# Nanobody mutations against an archaeal YhbY family RNA-binding protein

The nanobody covered a surface of this archaeal YhbY family RNA-binding protein where the end of a helix runs through a short loop into a strand. Acidic side chains dotted the site, and the basic C-terminal tail lay alongside it.

Target sequence: MDKIKLKQHAKNLQPVLRIGKNGINENVVIEVEKLLKKRYIIKIKVLNNCPIEDIKQIIEFVLTKTGSELVSKVGNTFTIYRRKAKAK

Starting nanobody: QVQLVESGGGLVQAEGSLRLSCLVSGDDAMDYSLGWYRQAPGKQREFVARIGFLGTTEYADSVRGRFTISKDNSKKTLYLQMGSLQPEDTAVYYCRLRSYGDYWGQGTQVTVSS

The predicted pose of the binder on its target:
Amino acid sequence: MDKIKLKQHAKNLQPVLRIGKNGINENVVIEVEKLLKKRYIIKIKVLNNCPIEDIKQIIEFVLTKTGSELVSKVGNTFTIYRRKAKAK
Amino acid sequence: QVQLVESGGGLVQAEGSLRLSCLVSGDDAMDYSLGWYRQAPGKQREFVARIGFLGTTEYADSVRGRFTISKDNSKKTLYLQMGSLQPEDTAVYYCRLRSYGDYWGQGTQVTVSS
């Protein structure tokens, strides 16, 4: 799958996870992992009540903790990719 | 069966260059997030650079513009080209593979003398 196709796909995604007043923590990692196990690409929205001002810090935390790759960032949303695990 | 083996560390003078290599074994390992971290004496391990399956790169602000991460899928090797090296870059550099598991190499020492 190439990056151009992934970016086009990302335009049509709806956020499946919202990061709000509790910011980034291990619960966020757990939810991202669950979503990535079912999907290879997901969109995440950072809500205005999030205490972390710089979305780049949020993105770095998620990429580092989940081993995902940034596909795109638009405003307060970002889209990440990770190859789905093979069943054995 | 995932193994990561770093090489290319050594002693270099300030403003010098080094290229680190990491041989990556494991099925589909090059399809996941690969990166470099470093740990100086008395400090916590810190992120240096990462590269994903699609070629997207990220760098720590302290190395941006001086270091370049790359990979060669056919050779199953991750690289870090380090330029304009300073004494503050002295550290053990670790290769990391983050798939559904989290795998680290043994590290390679980089020492930058003034």
């Amino acid at each position: 799958m190439d990056k151009i196709k992934l970016k086009q796909h990302a335009k049509n995604l709806q956020p499946v996870l919202r990061i709000g007043k509790n910011g980034i923590n291990e619960n966020v990692v757990i939810e991202v992992e669950k979503l990535l196990k079912k999907r290879y690409i997901i969109k995440i929205k950072v809500l205005n009540n999030c205490p972390i001002e710089d979305i780049k810090q949020i993105i770095e935390f998620v990429l580092t903790k989940t081993g995902s790759e940034l596909v795109s960032k638009v405003g307060n949303t970002f889209t990440i990719y990770r190859r789905k695990a093979k069943a054995k | 069966q995932v193994q990561l083996v770093e090489s290319g560390g050594g002693l270099v003078q300030a403003e010098g260059s080094l290229r680190l290599s990491c041989l990556v074994s494991g099925d589909d390992a090059m399809d996941y997030s690969l990166g470099w971290y470093r740990q100086a004496p008395g400090k916590q391990r810190e992120f240096v650079a990462r590269i994903g399956f699609l070629g997207t790169t990220e760098y720590a602000d302290s190395v941006r513009g001086r270091f370049t991460i790359s990979k060669d899928n056919s050779k199953k090797t991750l690289y870090l080209q380090m330029g304009s090296l300073q004494p503050e870059d002295t550290a053990v550099y670790y290769c990391r593979l983050r798939s559904y598991g989290d795998y680290w190499g043994q590290g390679t020492q980089v020492t930058v003398s003034s």

All structures were modelled, and every verdict on binding came from a computed assessment of the interface, not from an experiment. Residues are numbered sequentially along each chain, without an antibody numbering scheme. Each round mutated the best design so far and was compared with it. Because mutations came in pairs, their individual effects can only be inferred.

## Round 1: R98K/Y100F

R98K/Y100F, both in CDR3, underperformed the starting design in silico. Binder R98 had formed a salt bridge with target E33, while Y100 lay along the tail and hydrogen-bonded to the backbone of target R83 and A85. Lysine kept the charge with less reach, and phenylalanine lacked the hydroxyl. The variant could not be placed reliably, and the starting design was kept.

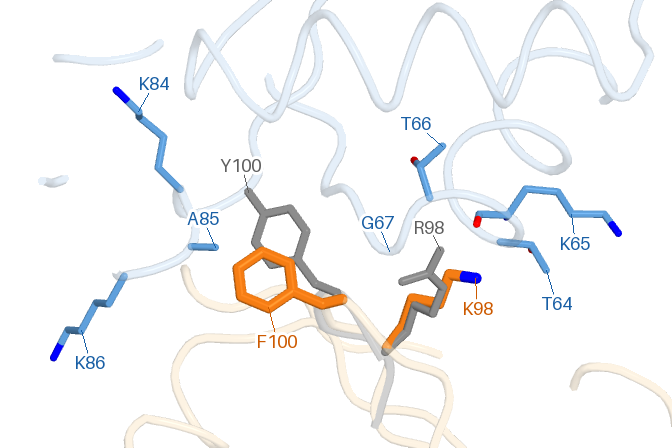
R98K/Y100F laid onto the earlier pose near target T64–G67 and K84–K86, with old side chains gray, new ones orange and target residues blue. The close-ups each come from a single predicted structure, whose polar contacts are dashed; some don't hold up in repeat predictions, and the text doesn't count them.

## Round 2: F53N/R98F

F53N/R98F scored far above the starting design and became the best design so far. In CDR2, N53 gave up the old ring's contact with target Y81 but kept a main-chain hydrogen bond to target E69. Position 98 lost its salt bridge, but also shed a positive charge that had sat near target R82. F98 instead rested against target T64 and paired its backbone with target G67.

The nanobody settled differently: S33 also paired with target G67, Y32 reached target R82, and Y100 moved to target E26 and V29. Backbone pairing and relief of repulsion plausibly outweighed the lost salt bridges, including those from binder D28 to the tail.

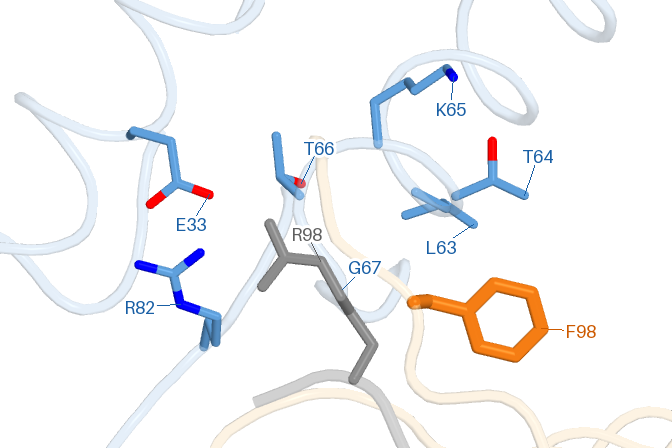
R98F beside target E33, L63–G67 and R82.

## Round 3: Y32Q/T56S

Predicted affinity was much lower for Y32Q/T56S, which was dropped. In CDR1, Y32 had covered target T66, G67 and R82; in CDR2, T56 had hydrogen-bonded to target K3 and E69. Both replacements could still form hydrogen bonds, so losing the ring and the methyl group may have mattered, although no dependable model emerged to confirm it.

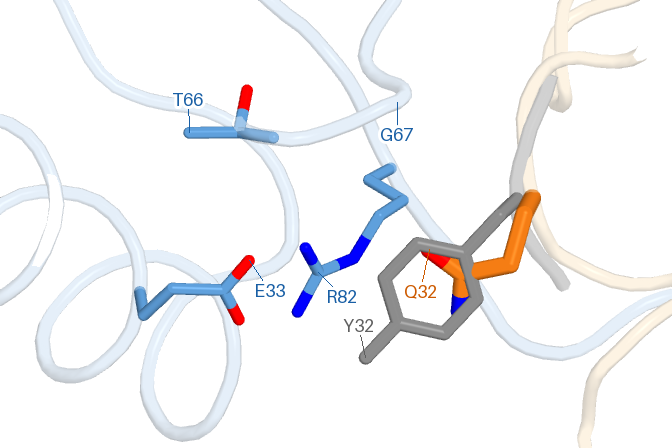
Y32Q laid onto the earlier pose near target E33, T66, G67 and R82.

## Round 4: N53Y/Y100L

The calculation strongly disfavored N53Y/Y100L, and the pair was discarded. Binder Y100 had hydrogen-bonded to target E26 and leaned on V29. Leucine could offer only the nonpolar part of that interaction, while tyrosine returned bulk to position 53 beside target E69. The variant's placement was uncertain.

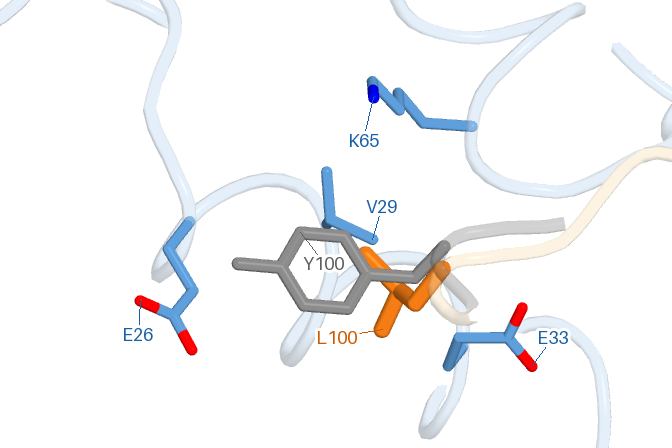
Y100L superimposed on the earlier pose, with target E26, V29, E33 and K65.

## Round 5: Y32F/L54F

Y32F/L54F fell far below the best design so far in silico and was set aside. L54 of CDR2 had nestled among target L6, E69 and Y81, where a rigid ring might fit less well than a branched chain. Binder position 32 lost only its hydroxyl. With no reliable complex, neither mutation could be singled out.

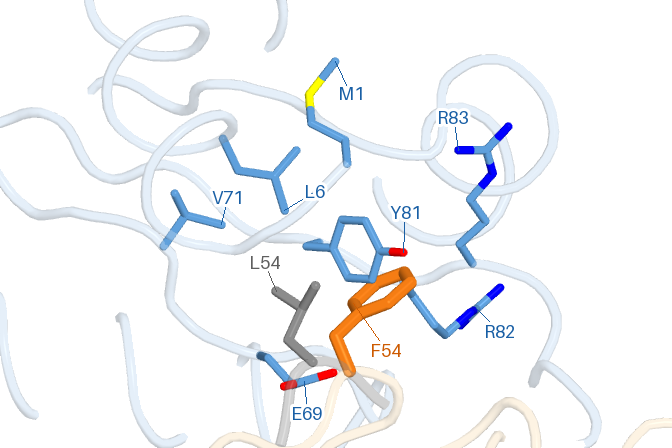
L54F laid onto the earlier pose among target M1, L6, E69, V71 and Y81–R83.

## Round 6: G55N/F98S

G55N/F98S was expected to reduce affinity sharply and was not kept. Serine removed the binder ring that had rested on target T64. G55 had only grazed target E69, but glycine permits tight turns, and asparagine may have altered the shape of CDR2. The modelling did not settle on a binding mode.

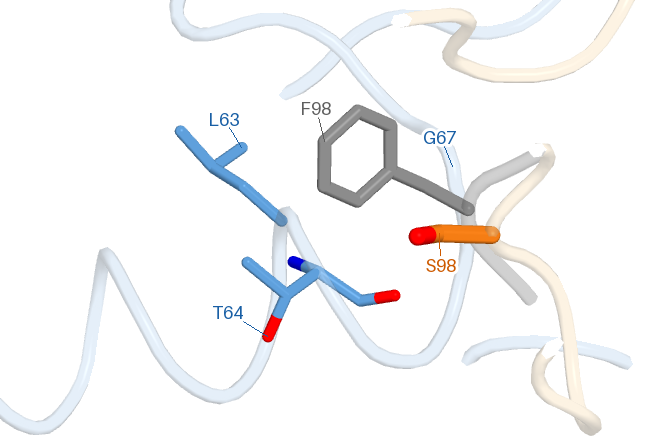
F98S overlaid on the earlier pose beside target L63, T64 and G67.

## Round 7: Y32P/R96P

Y32P/R96P underperformed by a wide margin in silico, gave no trustworthy complex and was dropped. Binder Y32 had contacted target T66, G67 and R82, whereas R96 in CDR3 had merely brushed target T64. Proline restricts the main chain and lacks an amide hydrogen, so these mutations may have disturbed the backbone pairing at nearby S33 and F98 of the binder.

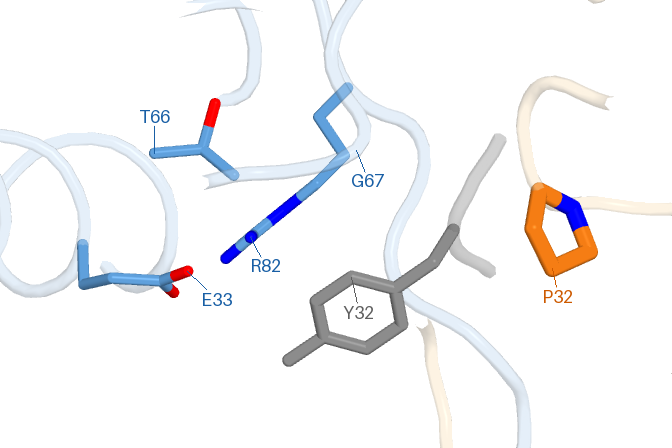
Y32P near target E33, T66, G67 and R82.

## Round 8: G52Y/G55A

G52Y/G55A scored far below the best design so far and was abandoned. Both CDR2 glycines had made only marginal contact with target E69, so lost contacts explain little. Added side chains could have crowded the target strand or strained the binder's turn, but the model was too uncertain to tell.

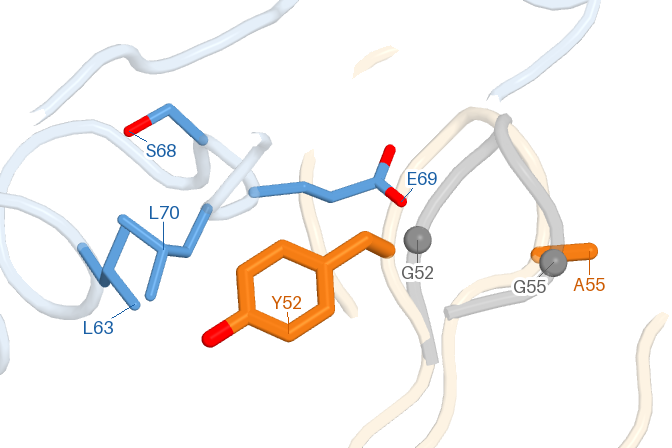
G52Y/G55A laid onto the earlier pose next to target L63 and S68–L70.

## Round 9: N53G/F98M

Predicted affinity was lower for N53G/F98M, which was not adopted, though the loss was more moderate. Binder G53 retained the main-chain bond to target E69, and M98 still touched target T64 and paired with G67. These unchanged contacts do not explain the decline; greater flexibility in both residues is one possibility.

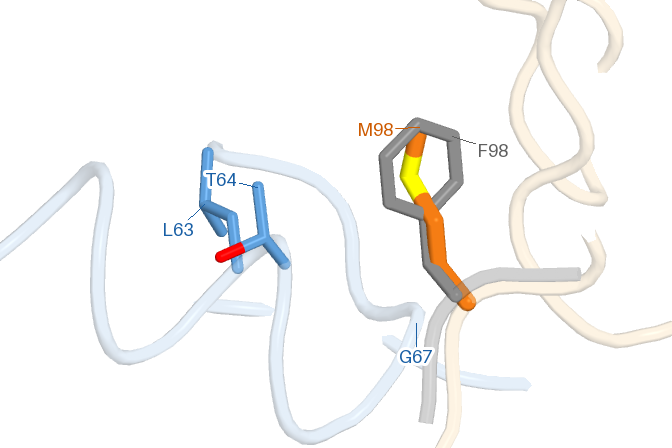
F98M with target L63, T64 and G67.

## Round 10: N53I/F98L

N53I/F98L was heavily disfavored by the calculation and yielded no credible placement, so the round 2 design stayed. Isoleucine put a branch beside the binder main chain that had bonded to target E69. Leucine kept position 98 hydrophobic, yet since methionine had preserved the contact with target T64, shape may have counted as well as hydrophobicity.

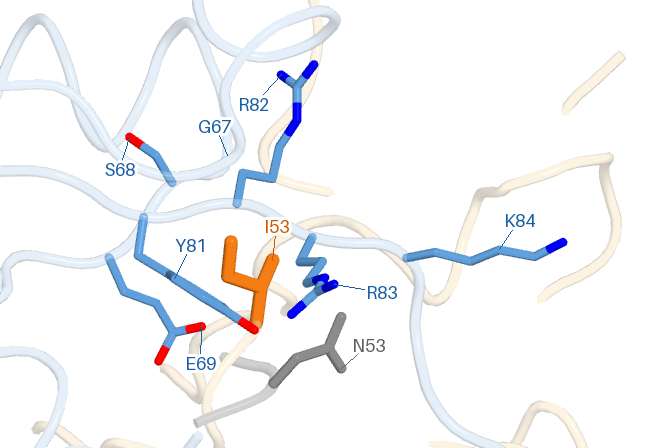
N53I superimposed on the earlier pose near target G67–E69 and Y81–K84.

## Round 11: D31E/Y100H

D31E/Y100H outperformed the round 2 design in silico and became the best design so far. In CDR1, D31 had hydrogen-bonded to the backbone of target A85. The longer E31 lay against target R82, R83 and K84 and formed a salt bridge with R82, while binder D28 gained one with target K84. H100 preserved tyrosine's contacts with target E26, V29 and the K65 backbone. The visible gain was thus charge pairing with the basic tail, though histidine may also have contributed.

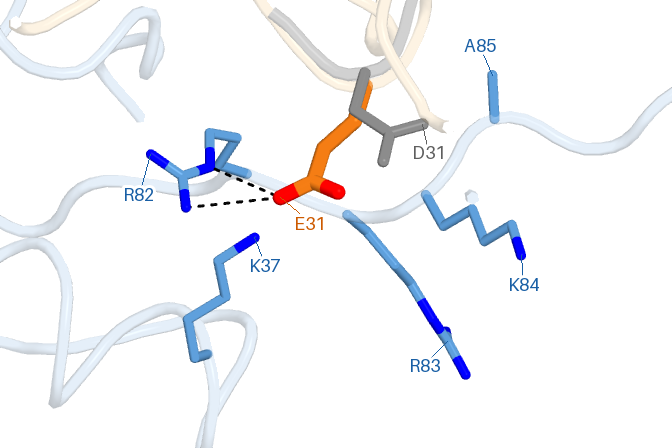
D31E beside target K37 and R82–A85.

## Round 12: N53A/S99Q

N53A/S99Q was expected to weaken binding greatly and was discarded. Binder N53 now hydrogen-bonded to the backbone of target R83 as well as to E69, and alanine had no polar side chain to offer there. S99 in CDR3 had skimmed target T64–G67, where glutamine may have lacked room. The variant's binding mode remained unresolved.

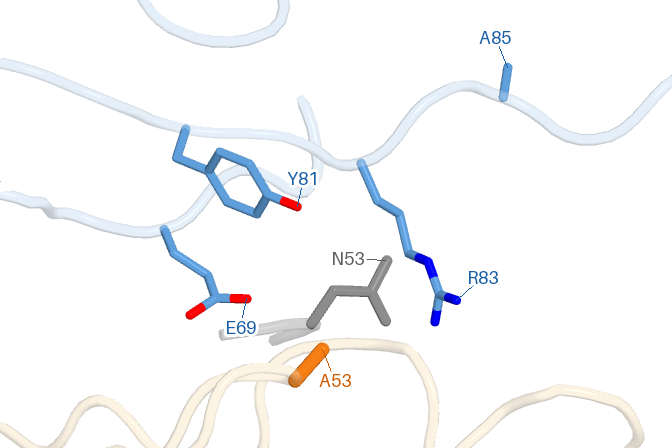
N53A near target E69, Y81, R83 and A85.

## Round 13: Y32F/H100F

Y32F/H100F scored far below the round 11 design and was not carried forward. Both binder rings stayed at the interface: F32 against target T66, G67 and R82, and F100 against target E26 and V29. However, the hydrogen bond to target E26 disappeared, and binder D28 and E31 lost some contact with the tail. Covering a carboxylate without giving it a partner is a plausible cost.

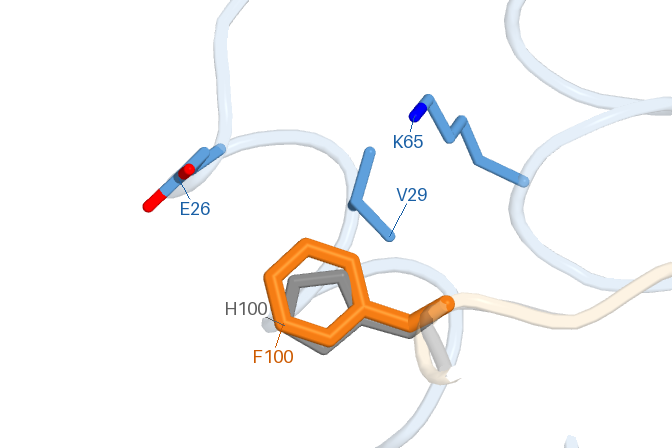
H100F with target E26, V29 and K65.

## Round 14: E31D/T56Q

The calculation favored E31D/T56Q, making it the best design so far. The restored binder D31 formed a salt bridge with target R83 in place of R82 and regained the bond to the A85 backbone. Q56 kept threonine's hydrogen bonds to target K3 and E69, but leaned on K3 instead of E69.

Elsewhere, binder Y32 gained a hydrogen bond to target E33 and N53 came against target R83, while D28 lost target K84. Since the reversal accompanied another improvement, glutamate at position 31 was apparently not essential.

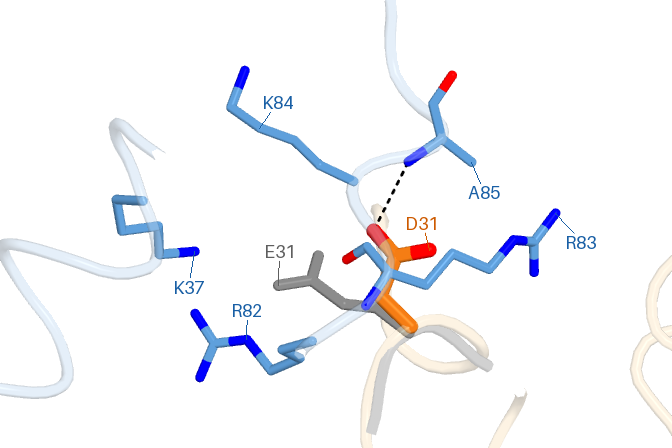
E31D beside target K37 and R82–A85.

## Round 15: Y32Q/L54M

Predicted affinity dropped steeply with Y32Q/L54M, and the pair was left behind. Binder Y32 had hydrogen-bonded to target E33 and K37 while covering G67 and R82, and L54 had sat among target M1, L6, E69 and Y81. The more flexible replacements may have filled these sites poorly, but no firm placement was obtained.

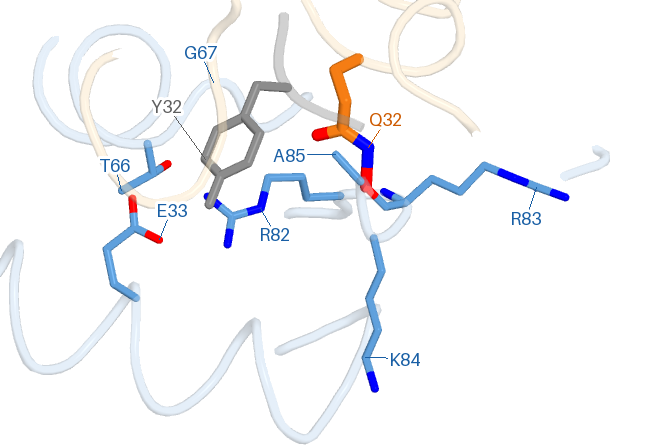
Y32Q near target E33, T66, G67 and R82–A85.

## Round 16: Y32F/N53L

Y32F/N53L badly underperformed in silico and was dropped. Phenylalanine removed the binder hydroxyl that had reached target E33 and K37, and leucine replaced a polar amide beside target R83. Both stripped polar groups from a charged neighborhood, a possible reason for the poorly defined complex.

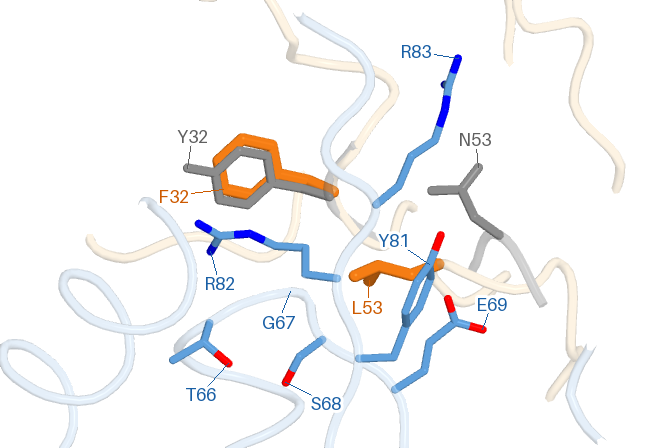
Y32F/N53L laid onto the earlier pose near target T66–E69 and Y81–R83.

## Round 17: Y32D/F98Y

Y32D/F98Y was strongly disfavored by the calculation and was not retained. Aspartate removed the binder ring over target G67 and R82 and introduced a negative charge in the vicinity of target E33. Tyrosine added a hydroxyl to the ring on target T64, perhaps without a partner. The model could not locate the variant with any certainty.

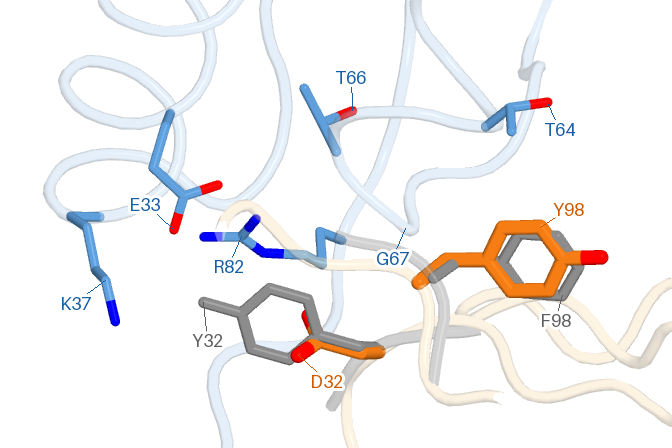
Y32D/F98Y overlaid on the earlier pose with target E33, K37, T64, T66, G67 and R82.

## Round 18: S33L/F98W

S33L/F98W was expected to reduce affinity substantially and was set aside. Binder S33 had hydrogen-bonded to the backbone of target G67 through both its hydroxyl and its main chain, and F98 paired with the same glycine. Larger side chains may have prevented such a close approach, though no convincing complex was available to check.

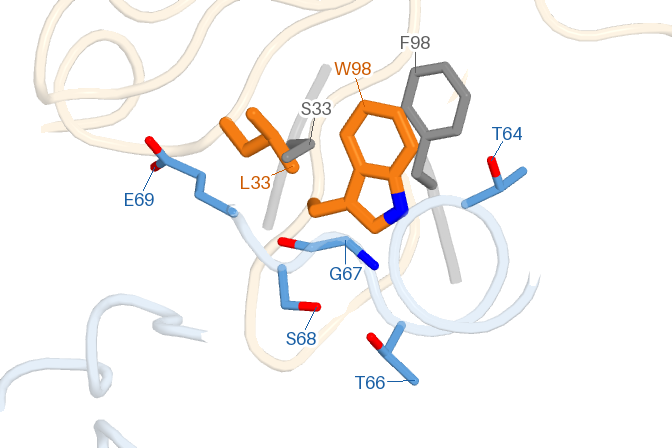
S33L/F98W near target T64 and T66–E69.

## Round 19: N53L/F98P

N53L/F98P scored far below the best design so far and was discarded. The nanobody adopted another pose, with L53 against target M1 and E69 and its main chain bonded to target K3. Binder P98 lost the contact with target T64 and only grazed G67, consistent with proline's inability to donate a backbone hydrogen bond.

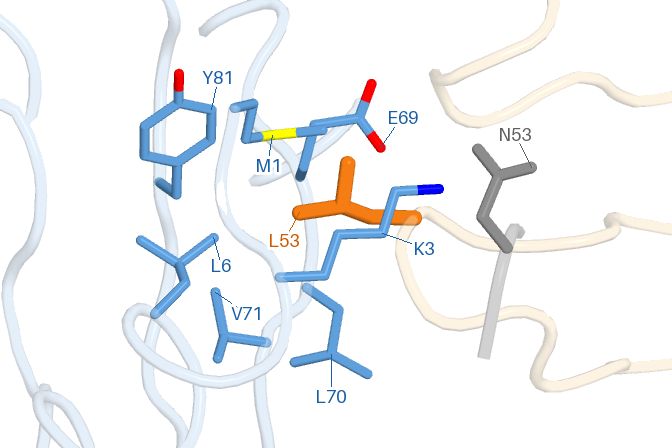
N53L with target M1, K3, L6, E69–V71 and Y81, with the old binder laid onto the new pose.

## The best design and what the target wants

The round 14 design was the best overall. It carried F53N/T56Q/R98F/Y100H, had a confidently modelled interface and far outperformed the starting design in silico.

Final nanobody: QVQLVESGGGLVQAEGSLRLSCLVSGDDAMDYSLGWYRQAPGKQREFVARIGNLGQTEYADSVRGRFTISKDNSKKTLYLQMGSLQPEDTAVYYCRLFSHGDYWGQGTQVTVSS

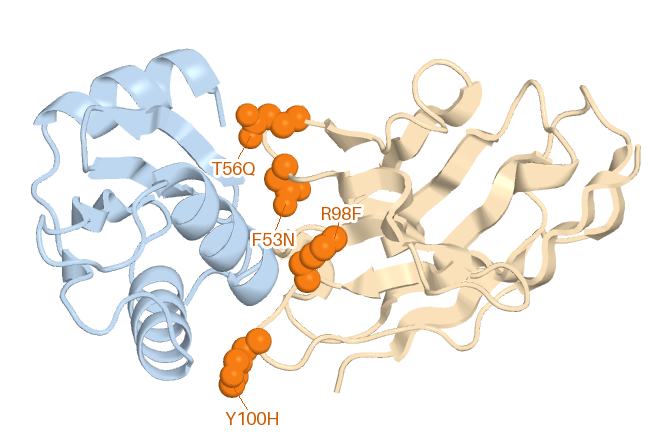
The final complex, with the target pale blue, the binder pale orange and side chains that differ from the start shown as orange spheres.

The predictions favor a binder that pairs its backbone with target G67 from positions 33 and 98, with a small serine at 33 and phenylalanine at 98 against target T64. In CDR2 they favor asparagine at 53, leucine at 54 in the patch around target L6 and Y81, and a hydrogen-bonding residue such as glutamine at 56 for target K3 and E69. Binder R50, which formed a salt bridge with target E60, was never varied.

Around this core, the calculations favor polar matching: an acid at binder position 31 for the basic tail, tyrosine at 32 for target E33 and K37, and a hydrogen-bonding ring such as histidine at 100 for target E26.

They argue against replacing Y32, making position 100 purely hydrophobic, crowding the CDR2 glycines or putting proline near the paired backbone. Every variant that replaced N53 or F98 also scored lower. Each of these preferences rests on paired mutations and remains a prediction.